The starting design is a nanobody (VHH) that sits across helices and an adjoining strand of a Streptomyces protein-disulfide isomerase. Every structure and change in binding described here is computed, not measured.

Target: MSDSTAAQTEGRPVLDIWYELQCPDCRTALDDVHTLRARYGDRLELRLRHFPLAKHKHAFAAAQAAEEAAAQGQGWSYVEAVLDRVGELERGGEALLVEIARGLGLDADEFETALIDGRHILIVDADQAEGKAIGVTGTPTYVIDGERLDGGRSQDGLRERIEAVVDRLLG

Starting design: QLQLVESGGGLVQAGGSLRLSCTASGSYDAIGWFRQGPGKEREFVAYITGYGGRTYYADSVKGRFTISRDNAKNTLYLQMNSLKSEDTAVYYCAADTGLKGWDFDVWGKGTRVTVSS

The binder's D29 hydrogen-bonds to the target backbone from G75 to S77, and its Y51 lies along the helix bearing target E80 and D84. In the binder's third loop, D96 pairs with target R37, while W102 rests against target V33, H34, R37, L46 and W76.

The first step combines G52R, G101I, W102G and D103R. Unlike W102, the two glycines make little or no contact, and D103 pairs with target R12 but lies near the like-charged E45. Following these substitutions, the binder is predicted to bind more tightly, and it becomes the working design. R52 forms a salt bridge with target D84, I101 and R103 meet target E45, and G102 keeps a backbone bond to target L46. Better charge matching may outweigh the lost tryptophan, though no substitution is isolated.

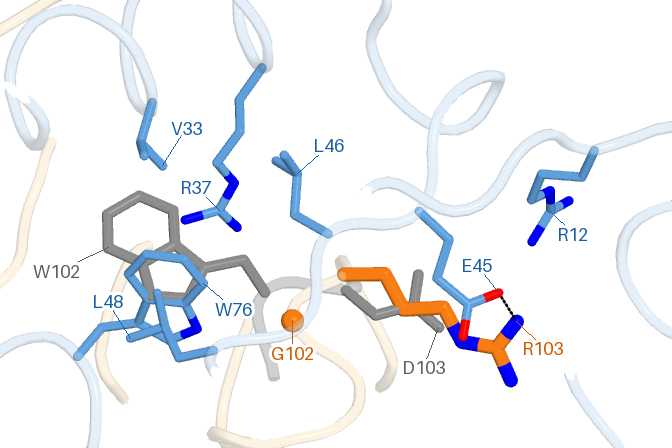
W102G and D103R near target R12, E45 and L46, with old side chains gray, new ones orange and target residues blue. Dashes in these pictures mark polar contacts in a single prediction; a bond that most other predictions lack is treated as absent in the text.

Next come Y56K, D96G and I101R, at residues touching target H34, R37 and E45, respectively. With these, the predicted association deteriorates sharply, and the working design stands. The variant cannot be placed reliably, so contacts offer no explanation. Removing an acid and adding positive charge near target arginines may be responsible.

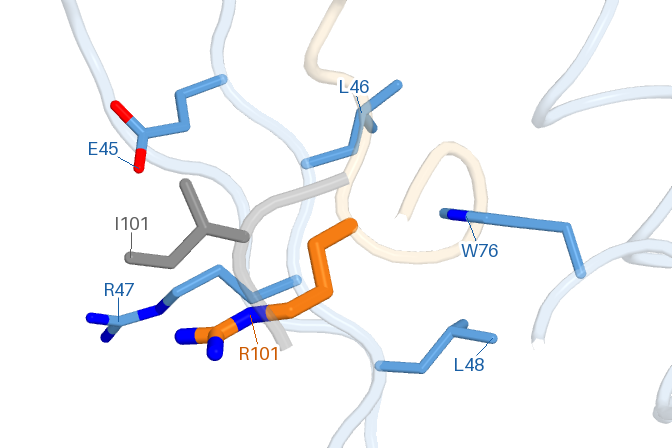
I101R laid onto the earlier pose, near target E45, L46 and R47.

The third step makes D29Q, Y47N and I101Y. D29 holds the target's G75 to S77 backbone, Y47 bonds to target H34, and I101 touches target E45. The computed effect is strongly unfavorable, and the set is dropped. No dependable pose emerges, leaving the cause open.

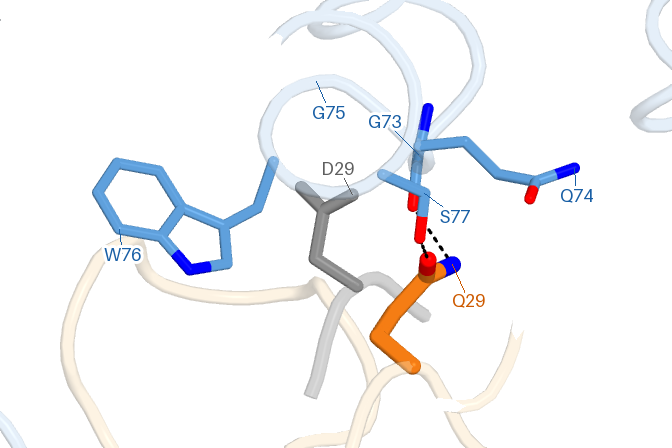
D29Q beside target G75, W76 and S77.

D96Y, I101H and F104L alter both D96 and F104, which lean on target R37, along with the isoleucine against target E45. Following them, the binder is expected to bind less tightly than the working design, which stays. Y96 still touches target R37 but cannot form the salt bridge, H101 has no lasting partner, and L104 only grazes target D42. Any of these losses could contribute.

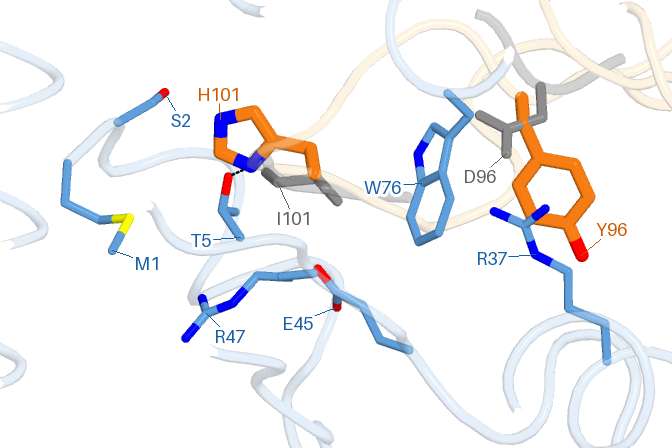
I101H and D96Y with target R37, E45 and R47.

G50S comes alone, at a glycine that just brushes target S77. With it, the modelled association improves greatly, and it is carried forward. The serine only skims target Q74 and S77, which hardly explains the gain, but contacts change elsewhere. Binder S27 reaches target G73 and binder R54 bonds to target H34, while the framework's F34, R42 and F44 lose their former contacts.

In this working design, binder I101 lies against target R37, L46 and W76 and supplies the backbone bond to L46, while binder L99 pairs with the backbone of target L48. The benefit probably comes from this wider seating.

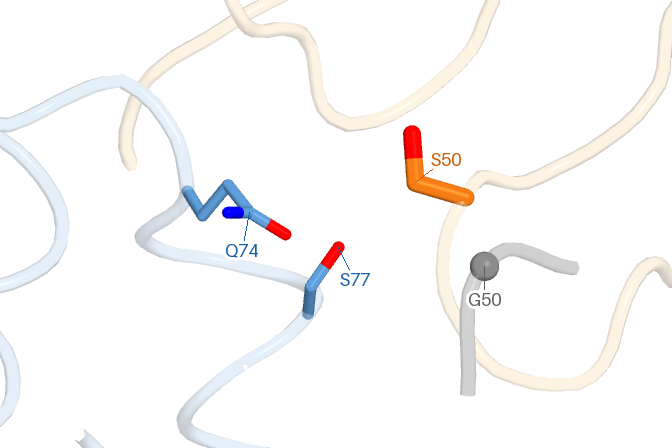
G50S beside target Q74 and S77.

The sixth step brings I31M, R54S and K100T. I31 has no regular contact, R54 bonds to target H34, and K100 rests on target R47. The prediction is strongly unfavorable, so the working design is unchanged. M31 stays off the target and T100 keeps the lysine's contact, but S54 no longer reaches the histidine, making it the likeliest cause.

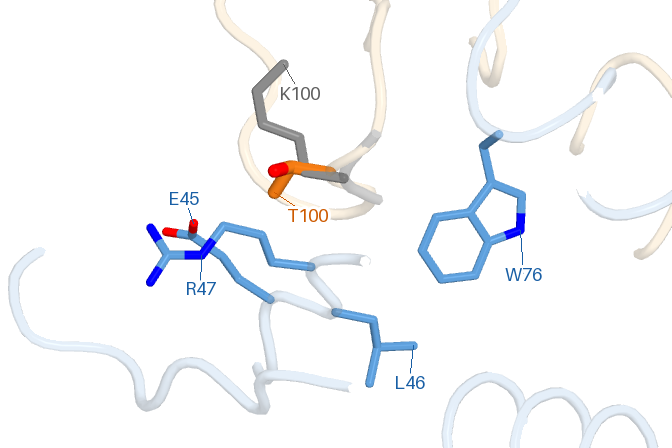
K100T near target E45 and R47.

D29N, I101Y, G102I and R103Y follow. They change the aspartate at target G75 to S77, the isoleucine at target L46 and W76, and two residues bonded to target R12, of which R103 also pairs with target E45. Following these, the binder is predicted to bind far less tightly, and none is kept. N29 preserves the hydrogen bonds, but the pose moves: I102 takes over at target L46, Y101 turns to target R47, and Y103 makes no salt bridge. Binder S27 and R54 also let go, suggesting that new local packing cannot repay a disturbed seating.

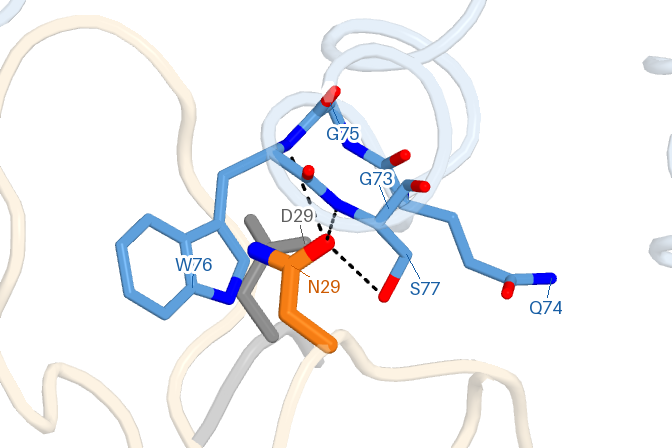
D29N against target G73 through S77.

The next set is S50R, L99K, G102L and F104Y. S50 is marginal to the interface, L99 nestles among target L48, A70 and G75, G102 bonds to target R12, and F104 touches target D42. With these substitutions, the computed association deteriorates badly, and they are discarded. In a displaced pose, R50 meets target Q74 and L102 occupies target L46 and W76, while K99 and Y104 hardly make contact. Lysine probably suits the leucine's nonpolar site poorly, and binder S27 and R54 again lose their partners.

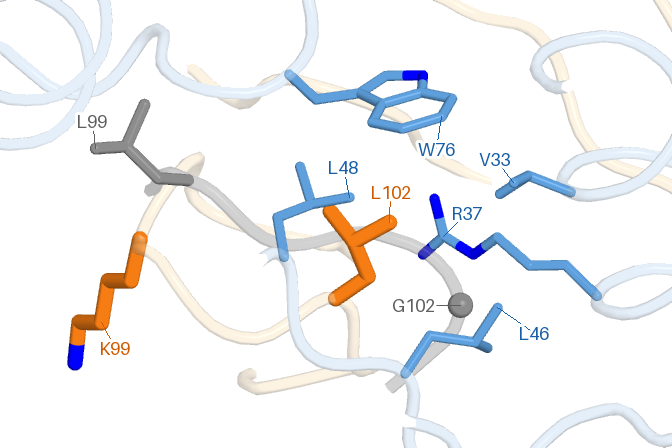
G102L and L99K near target L46, L48 and W76, with the old binder laid onto the new pose.

Y56D, L99G and I101R replace a tyrosine lying on target R37 and A38 and the two aliphatic residues bonded to the target strand at L48 and L46. The modelled effect is strongly unfavorable, and the working design remains. There is no trustworthy pose to inspect, but stripping nonpolar side chains from the strand contact is a plausible cause.

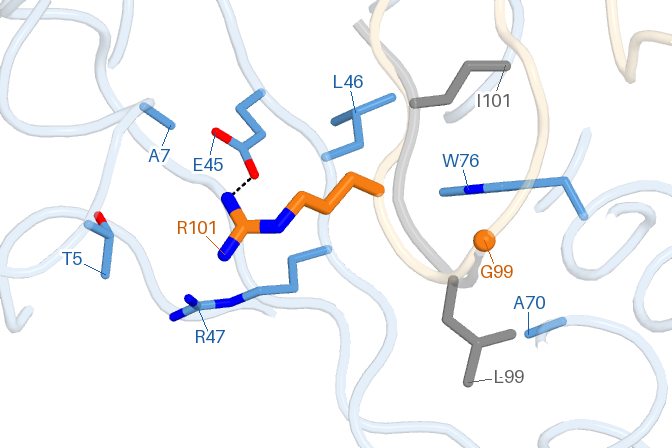
I101R and L99G near target L46, A70 and W76.

The tenth step combines Y51F, I101P, G102Y and R103Y. Y51 hydrogen-bonds to target D84, and the loop residues engage target L46, R12 and E45. Following this change, much weaker binding is expected, and it is not retained. F51 keeps most of the helix packing without the hydrogen bond. The binder shifts, with P101 on target E45 and R47, Y102 at target L46, and Y103 on target R12. Proline has no backbone NH to donate, which may disrupt the strand pairing, and the lost salt bridge to E45 may add to the cost.

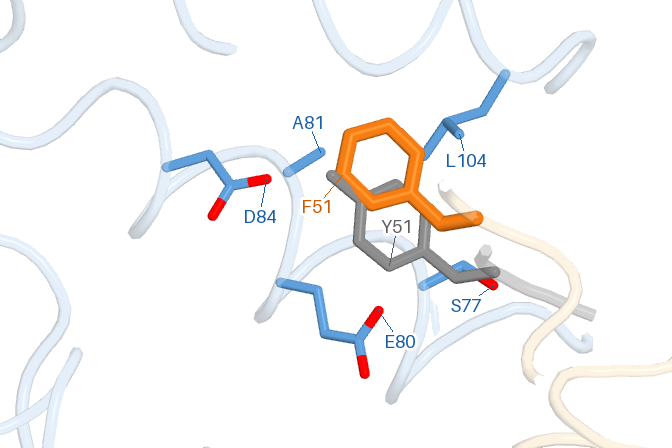
Y51F among target S77, E80, A81 and D84.

I101G, G102F and R103Y involve only that loop segment, with its contacts to target L46, W76, R12 and E45. With them, the predicted association falls steeply, and the set is dropped. F102 takes the site that residue 101 vacates, Y103 touches target E45 without charge pairing, and the shifted pose releases binder S27 and R54. A bulky residue at 102 again accompanies a moved binder, perhaps because it competes for the isoleucine's place.

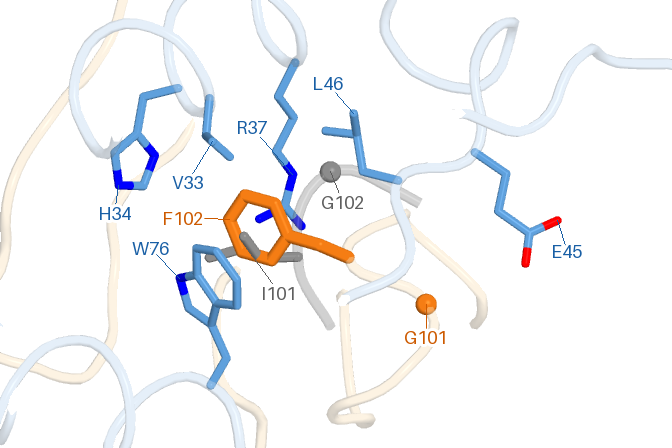
G102F and I101G near target R37, L46 and W76, with the old binder laid onto the new pose.

R54S is then made by itself, replacing the arginine that lies against target H34 and bonds to it. The computed result is strongly unfavorable, so the arginine stays. S54 finds no stable partner, and binder S27 leaves target G73. Serine is probably too short to span the gap, and this substitution alone could account for the sixth step's result.

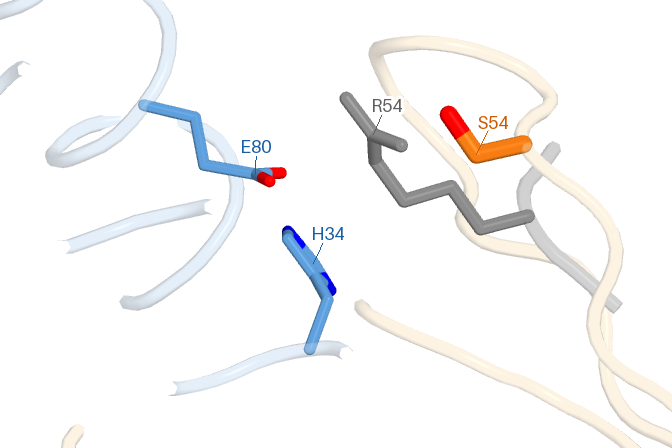
R54S with target H34 and E80.

D29N, K100R, I101W and R103Y alter residues that contact the target at G75 to S77, R47, L46 and E45, respectively. Following them, the binder is predicted to hold far less tightly, and the working design stands. N29 and W101 preserve their predecessors' contacts. R100 pairs with target E45 but approaches the positive R47, while Y103 leaves E45 for target A7. Poorer charge matching is a possible reason, though the effects cannot be separated.

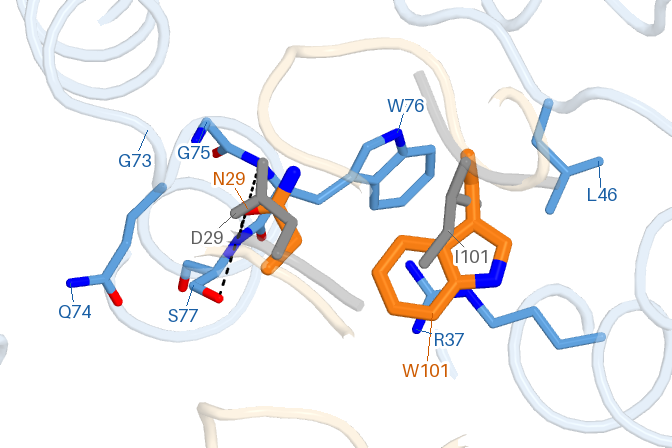
D29N and I101W with target R37, L46, W76 and S77.

In Y28V, Y47F and R54I, the first residue lightly brushes the target around G73, the second hydrogen-bonds to target R37, and the third to target H34. With these, the modelled association worsens greatly, and none is carried forward. V28 remains peripheral, F47 touches target R37 without bonding, and I54 loses contact. Given the result for R54S, losing the arginine may be explanation enough.

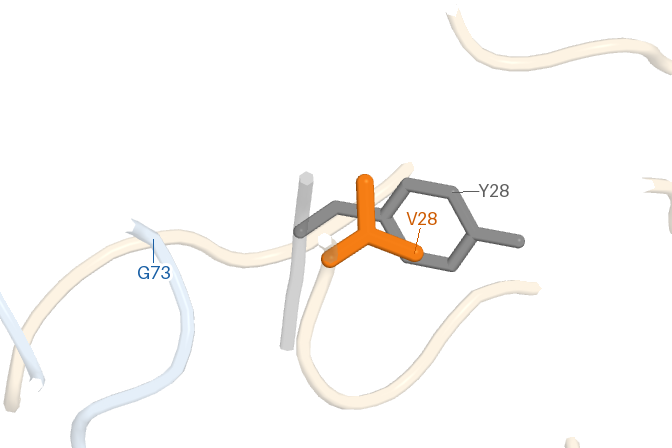
Y28V beside target G73.

Another step joins I31M, D96E and K100T. In the working design, neither I31 nor D96 contacts the target consistently, and K100 rests on target R47. The predicted effect is favorable, and all three enter the working design. E96 forms a salt bridge with target R37, T100 touches target E45 and R47, and binder L99 gains target A66, while M31 still has no partner. Glutamate's extra reach is a likely reason, although removing a lysine beside an arginine may also help.

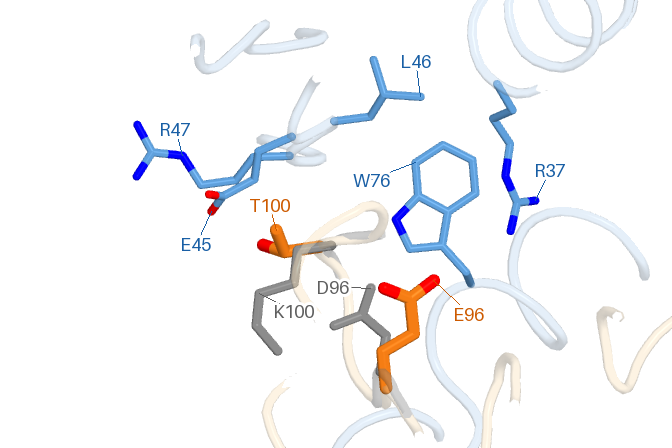
K100T and D96E with target R37, E45 and R47.

Y56E replaces the ring lying on target R37 and A38. Following it, the binder is expected to bind about as tightly as the working design, which keeps its tyrosine. E56 touches only target A38, and binder L99 loses target A66, so the ring's packing appears dispensable.

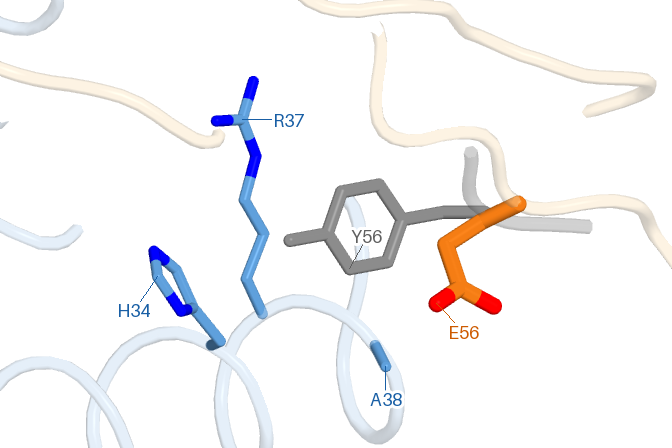
Y56E near target H34, R37 and A38.

The best design overall carries I31M, G50S, G52R, D96E, K100T, G101I, W102G and D103R. It is predicted to bind far better than the start, with a confidently modelled interface.

Final design: QLQLVESGGGLVQAGGSLRLSCTASGSYDAMGWFRQGPGKEREFVAYITSYRGRTYYADSVKGRFTISRDNAKNTLYLQMNSLKSEDTAVYYCAAETGLTIGRFDVWGKGTRVTVSS

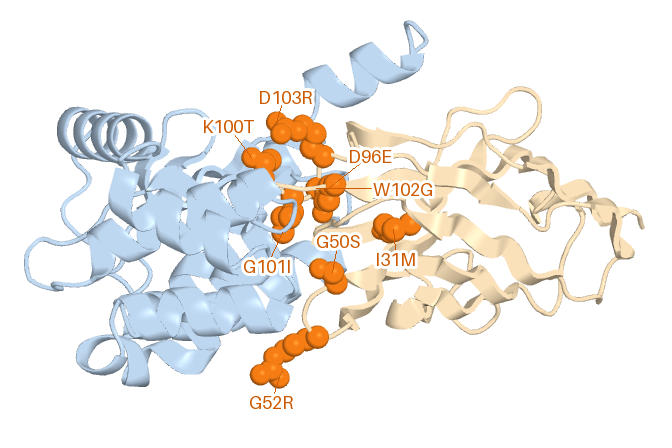
The whole final complex, with the target pale blue, the binder pale orange and side chains that differ from the start as orange spheres.

The predictions favor a binder whose third loop pairs with the target strand at L46 and L48, with aliphatic side chains at 99 and 101 and glycine at 102. Around that core they favor complementary charges: binder E96 for target R37, binder R103 for target E45, and binder R52 for target D84. Binder D29 holds the target's G75 to S77 backbone, and binder Y47 and Y51 add packing and hydrogen bonds at target R37 and D84. All these preferences are inferred from contacts and grouped substitutions. The firmest evidence is for serine over glycine at binder position 50, and for arginine at 54, which reaches target H34 and E80 in the final model. Binder position 56 accepts either tyrosine or glutamate.

The predictions argue against shortening binder R54, and against combinations that put positive charge at 99 or 101, remove the acid at 29 or 96, or trade R103 for tyrosine. They also disfavor sets that return bulk to 102, where attractive local packing repeatedly comes with a shifted pose and lost contacts elsewhere.